Minibinder variants against an HTH marR-type domain-containing protein

The binder covers a mixed surface on its target, an HTH marR-type domain-containing protein: strands bearing hydrophobic side chains, loops with acidic residues, and the charged start of a helix.

Target sequence: MPDTDLSSYLAWLIASAHRQMKLSLAQLTAEEGVNEEHWRILHAVSDEAGHSMSELAAQVLLNLPALTKNVDKLVSRGLVLRSADDYDSRKVLIFITDRGIKLLARLQPGVDAHHAAIEEALGPRNAKQLKRLLERFIEESGPR

Starting binder, 79 residues: MSEKDRRVGEIADRMLEILKREGFPLLHALLKGHKRVYVESGIKDNIDIERLKRIFKREGVKDEEFWRLHKELDRVVKE

The binder's second helix lies across the strands, the following loop meets target T97, D98 and R99, and the third helix faces target E48. All structures and effects on binding here are computed, and none has been tested by experiment. Each candidate alters the parent sequence, meaning the best design so far. Residues belong to the binder unless marked as the target's.

1. What follows from R to F at position 51 and I to H at position 55, where both original residues touch target E48, the arginine through a salt bridge? The candidate ranks far worse and has no reliable modeled placement. Losing the charge pair may contribute, but the replacements cannot be judged separately.

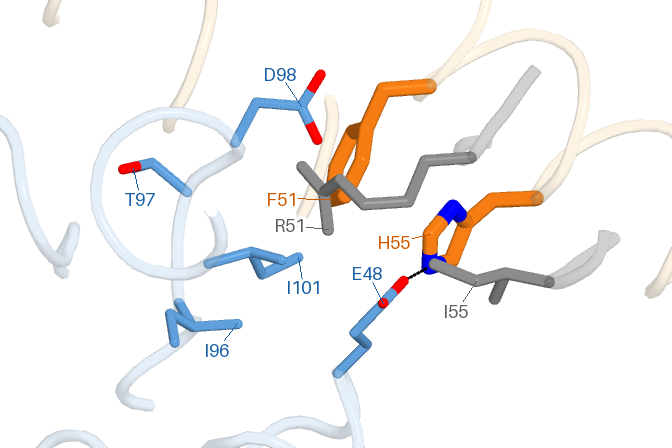
R to F at position 51 and I to H at position 55 near target E48 and D98, with old side chains gray, new ones orange and target residues blue. These views use one predicted model apiece and draw its polar contacts as dashes; some don't hold up in repeat predictions, and the text doesn't count them.

2. D45 forms a salt bridge with target R99, and I55 rests against target E48, so how do D to T at position 45 and I to L at position 55 fare? Together they bring a predicted loss. The docking becomes uncertain, perhaps through the missing charge, the altered branching, or both.

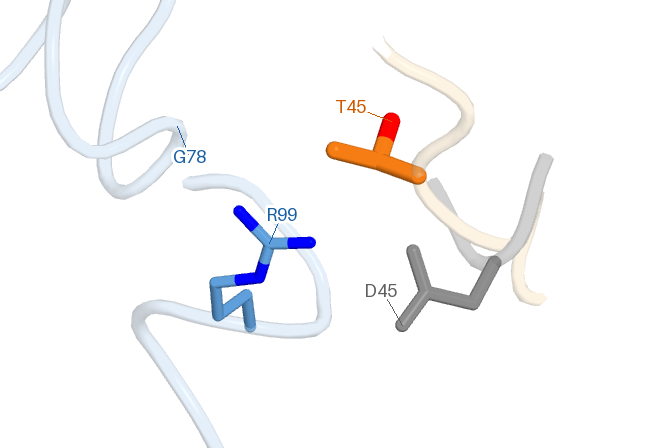
D to T at position 45, near target G78 and R99.

3. What does H to W at position 34 do, where the second helix touches target L81? This candidate ranks better and becomes the parent sequence. Tryptophan only grazes L81, but I47 now packs there, and N46 and R51 gain hydrogen bonds to the backbone of target D98 and I96, respectively. Although D48 loses its packing on target D98, the benefit may come from this resettling.

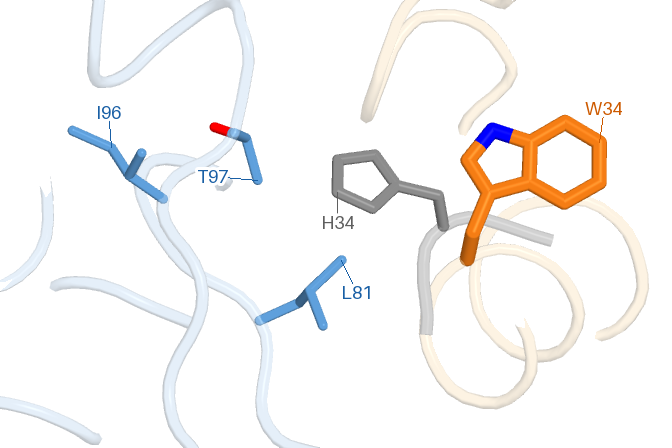
H to W at position 34, near target L81, I96 and T97.

4. With the loop's I47 lying against target L81, what comes of I to R at position 47? Binding is far less likely, by the model. No dependable pose emerges, plausibly because a charged group suits this hydrophobic contact poorly.

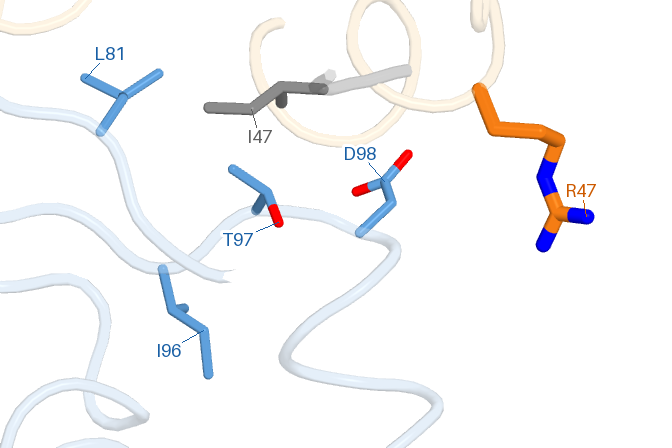
I to R at position 47, overlaid on the earlier pose near target L81 and I96.

5. How does R to A at position 58 fare, given that this third-helix arginine forms a salt bridge with target E48 and bonds to its backbone? The predicted loss is large. The binder's placement is unresolved, probably because alanine's methyl group can supply neither interaction.

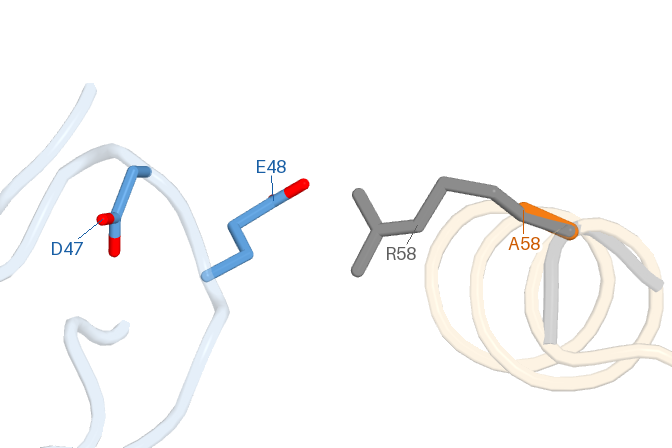
R to A at position 58, overlaid on the earlier pose near target D47 and E48.

6. One helical turn away, R54 also pairs with target E48, so what about R to K at position 54? It ranks far worse, with no trustworthy pose. Lysine keeps the charge, which suggests that arginine's reach or its forked hydrogen-bonding tip matters.

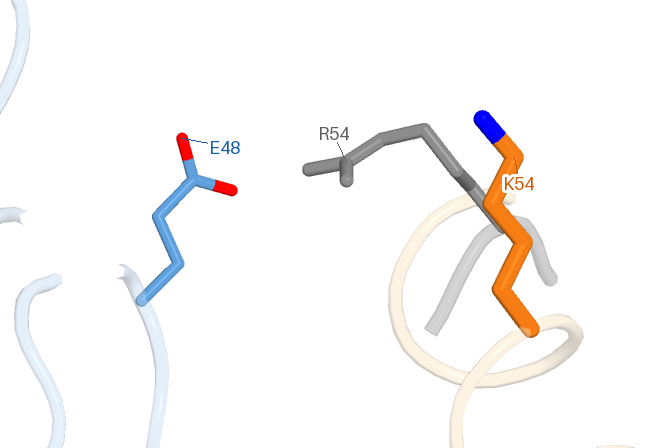
R to K at position 54, beside target E48.

7. What happens with L to D at position 30 and V to I at position 37, second-helix sites touching target F95 and L81, respectively? The pair is predicted to be very harmful, leaving the docking in doubt. Aspartate against an aromatic ring is a plausible cause, though the larger isoleucine is not tested alone.

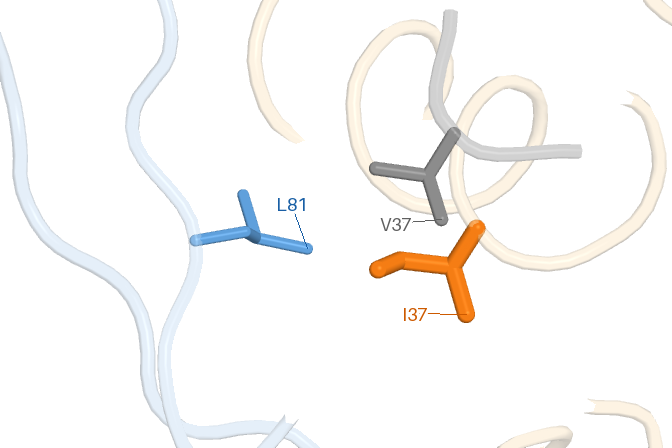
V to I at position 37, beside target L81.

8. In the loop, K44 has no stable target contact and D48 makes a backbone hydrogen bond to target D98, so what do K to L at position 44 and D to S at position 48 bring? They give a predicted gain, and both carry forward. L44 makes no lasting contact, while S48 keeps the bond. Removing a negative charge beside D98 may help, but neither replacement is isolated.

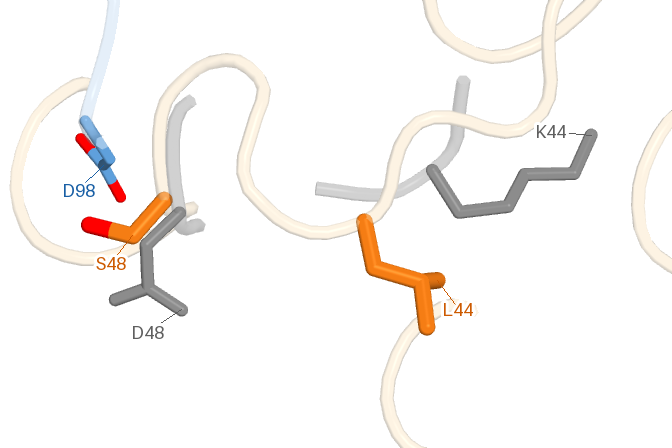
K to L at position 44 and D to S at position 48, with target D98.

9. What is the effect of R to L at position 51, where arginine now bridges target E48 and D98, bonds to target I96's backbone and touches target I101? The candidate ranks far worse and cannot be placed reliably. Leucine offers packing only, so the lost polar interactions probably matter.

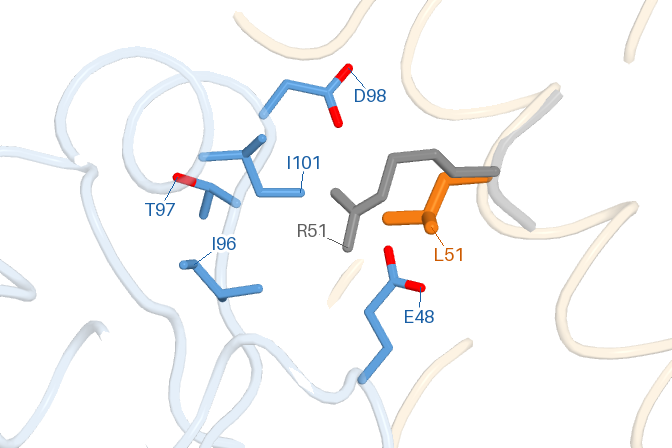
R to L at position 51, overlaid on the earlier pose near target E48, I96 and D98.

10. A29 sits against target F95 and makes a backbone hydrogen bond to target S83, so how does A to S at position 29 compare? A large predicted loss follows. Serine contacts target S83 and A84 instead, bonding to A84's backbone, while P25 leaves target Y87 and G33 loses its bond to S83. The hydroxyl seems to shift the helix.

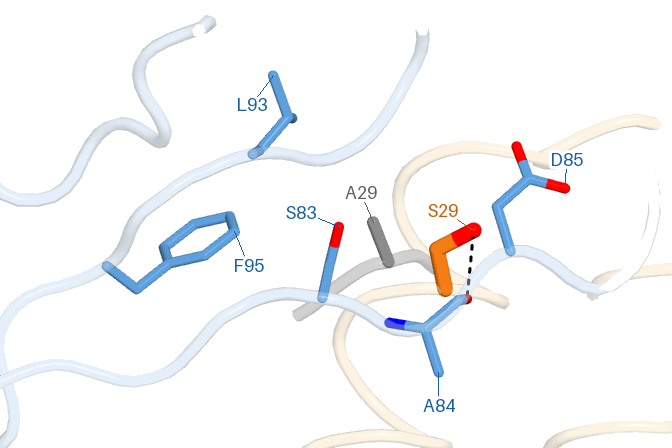
A to S at position 29, near target S83, A84 and F95.

11. What does R to F at position 51 do alone, at the arginine linking target E48, I96, D98 and I101? By the model, this candidate is much less likely to bind. Its pose is uncertain, and a ring appears no more able than leucine to replace the salt bridges.

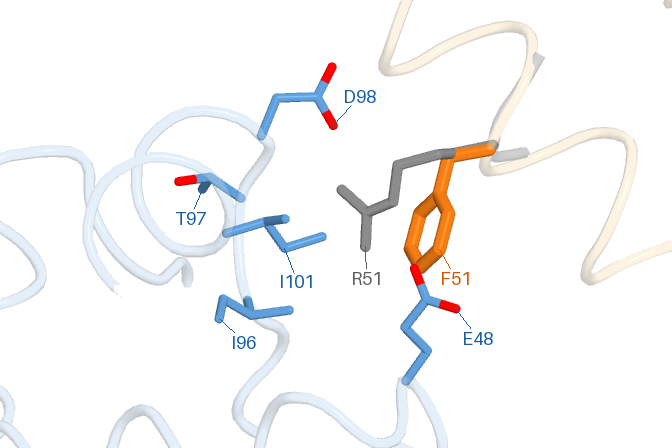
R to F at position 51, overlaid on the earlier pose near target E48, D98 and I101.

12. R36 bonds to target R82's backbone, and N46 pairs backbone to backbone with target D98, so what follows from R to K at position 36 and N to P at position 46? The pair ranks worse. Proline keeps the bond and touches target L81, and K20 meets target Y87, but K36 has no steady partner and A29 leaves target F95. Either replacement could be responsible.

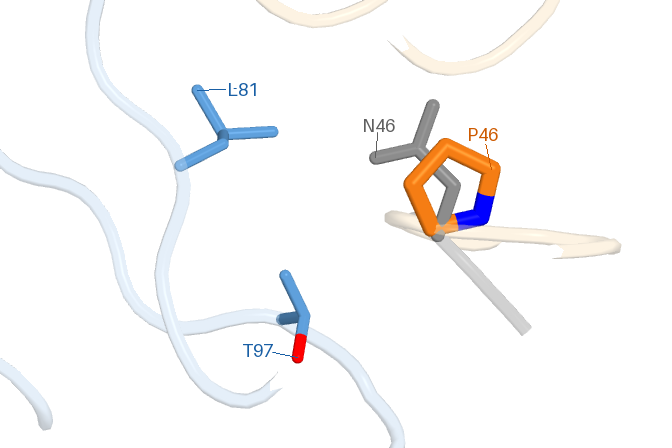
N to P at position 46, near target L81 and T97.

13. How does R to Q at position 58 fare, where arginine bonds to target E48's backbone? It is predicted to be very harmful. Glutamine finds no lasting contact, although R51 gains packing against E48. A shorter, neutral side chain apparently cannot hold this acidic loop.

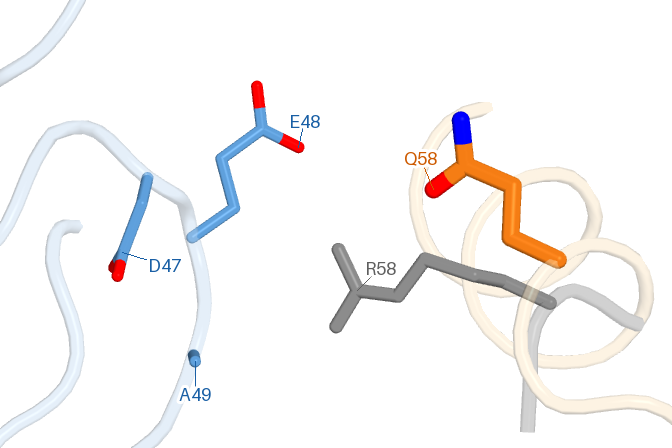
R to Q at position 58, near target D47, E48 and A49.

14. What comes of G to Q at position 33, where glycine makes a backbone hydrogen bond to target S83? The candidate ranks far worse. Glutamine merely brushes target L81 and R82. L26 and A29 pick up other contacts, but A29 loses its S83 bond and its packing on target F95, and K32 loses its salt bridge to target D86. The added bulk probably prevents a close fit.

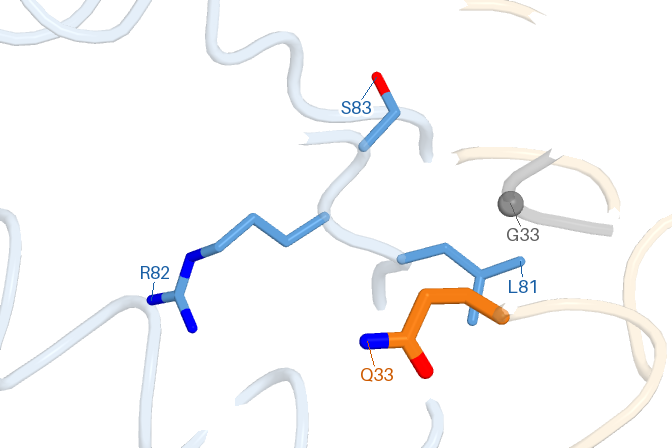
G to Q at position 33, near target L81, R82 and S83.

15. With A29 on target S83 and F95, and R58 on target E48's backbone, what do A to W at position 29 and R to Y at position 58 do? They produce a large predicted loss and no convincing pose. Crowding at the first site and lost charge at the second are both plausible causes.

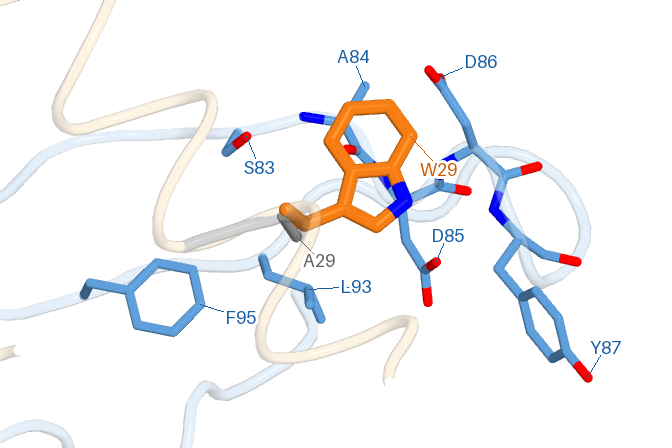
A to W at position 29, overlaid on the earlier pose near target S83, L93 and F95.

16. What about N to H at position 46, whose backbone pairs with that of target D98? It ranks worse. The bond survives, K20 gains contact with target Y87 and L26 with target L93, so the contacts do not explain the result.

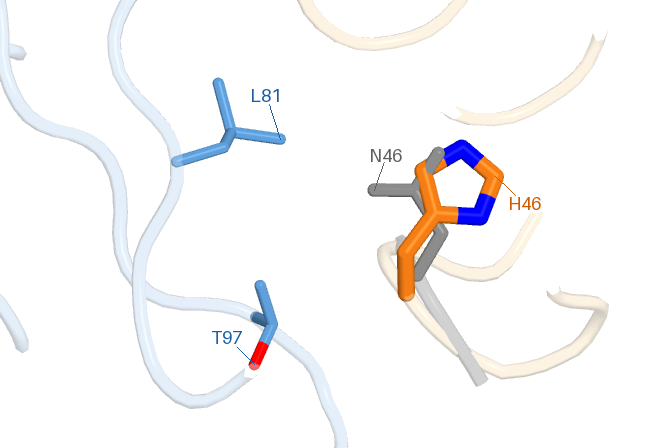
N to H at position 46, near target L81 and T97.

17. In the second helix, L26 lies against target A49 and F95, so how does L to K at position 26 compare? The candidate is more likely to bind, by the model, and becomes the parent sequence. Lysine bonds to target G50's backbone and joins A29 against target L93, while R51 leaves target I101. Its long chain probably preserves packing while adding a polar anchor.

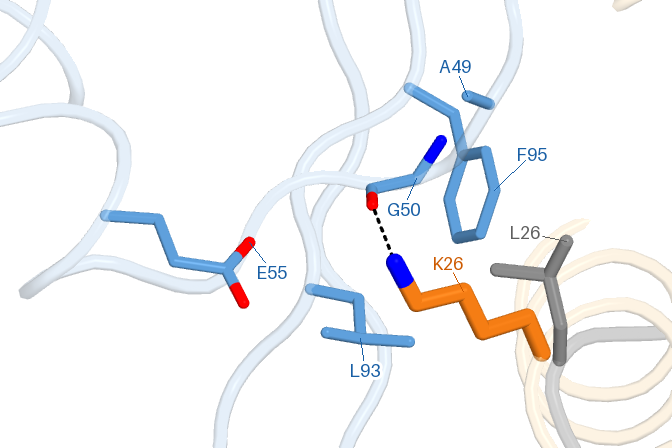
L to K at position 26, near target G50, L93 and F95.

18. What follows from N to I at position 46, again at the backbone link to target D98? The ranking is about the same, so asparagine stays. Isoleucine keeps the link and touches target T97, and R51 regains target I101, but D45 loses its salt bridge to target R99. These changes may cancel.

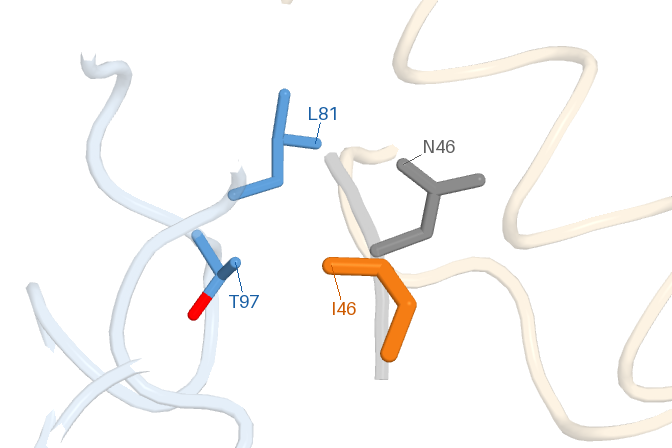
N to I at position 46, near target L81 and T97.

19. How does L to E at position 44 fare, where leucine only skims target R99? The replacement is predicted to be harmless, ranking about level, and is not kept. Glutamate has no steady contact, and A29 loses its packing on target L93. Position 44 seems peripheral.

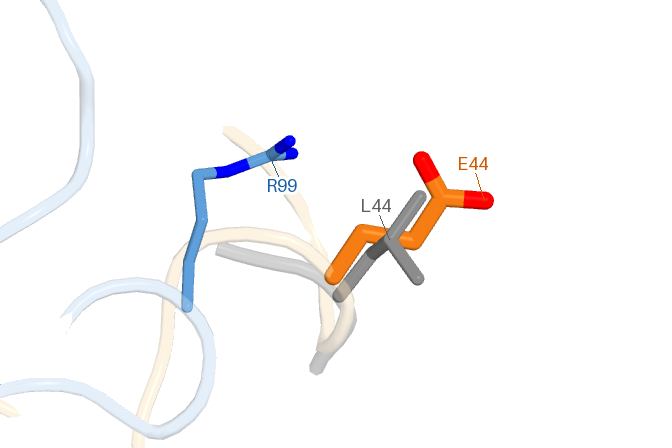
L to E at position 44, near target R99.

Candidate 17 is the best overall and ranks far better than the start. It carries L to K at position 26, H to W at position 34, K to L at position 44 and D to S at position 48.

Final sequence: MSEKDRRVGEIADRMLEILKREGFPKLHALLKGWKRVYVESGILDNISIERLKRIFKREGVKDEEFWRLHKELDRVVKE

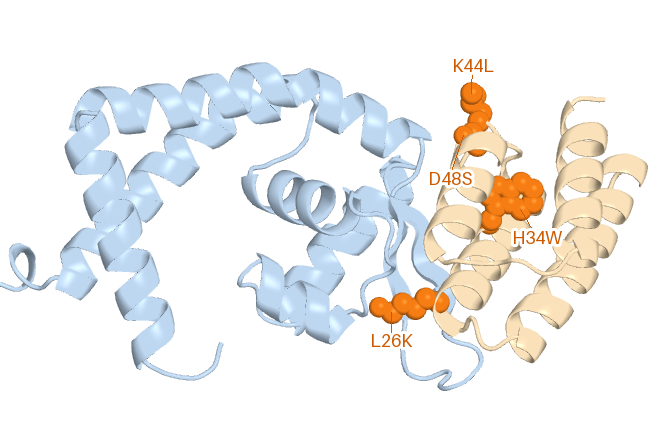
The final complex, with the target pale blue, the binder pale orange and side chains that differ from the start as orange spheres.

The predictions favor arginines at binder positions 51, 54 and 58, facing target E48 and nearby acidic and backbone groups. Across the strands, they favor a close-fitting helix with small A29 and G33, tryptophan at 34, and a lysine at 26 that both packs and hydrogen-bonds. Hydrophobic L30, V37 and I47 cover target F95 and L81, though only position 47 is tested alone. In the loop, positions 46 and 48 hold target D98 through backbone bonds, with asparagine or isoleucine preferred to histidine at 46 and a neutral residue possibly helpful at 48. Position 44 has room for variety. The predictions argue against replacing the three arginines, even with lysine at 54, against enlarging positions 29 or 33, and against placing charge at 47 or, less certainly, at 30.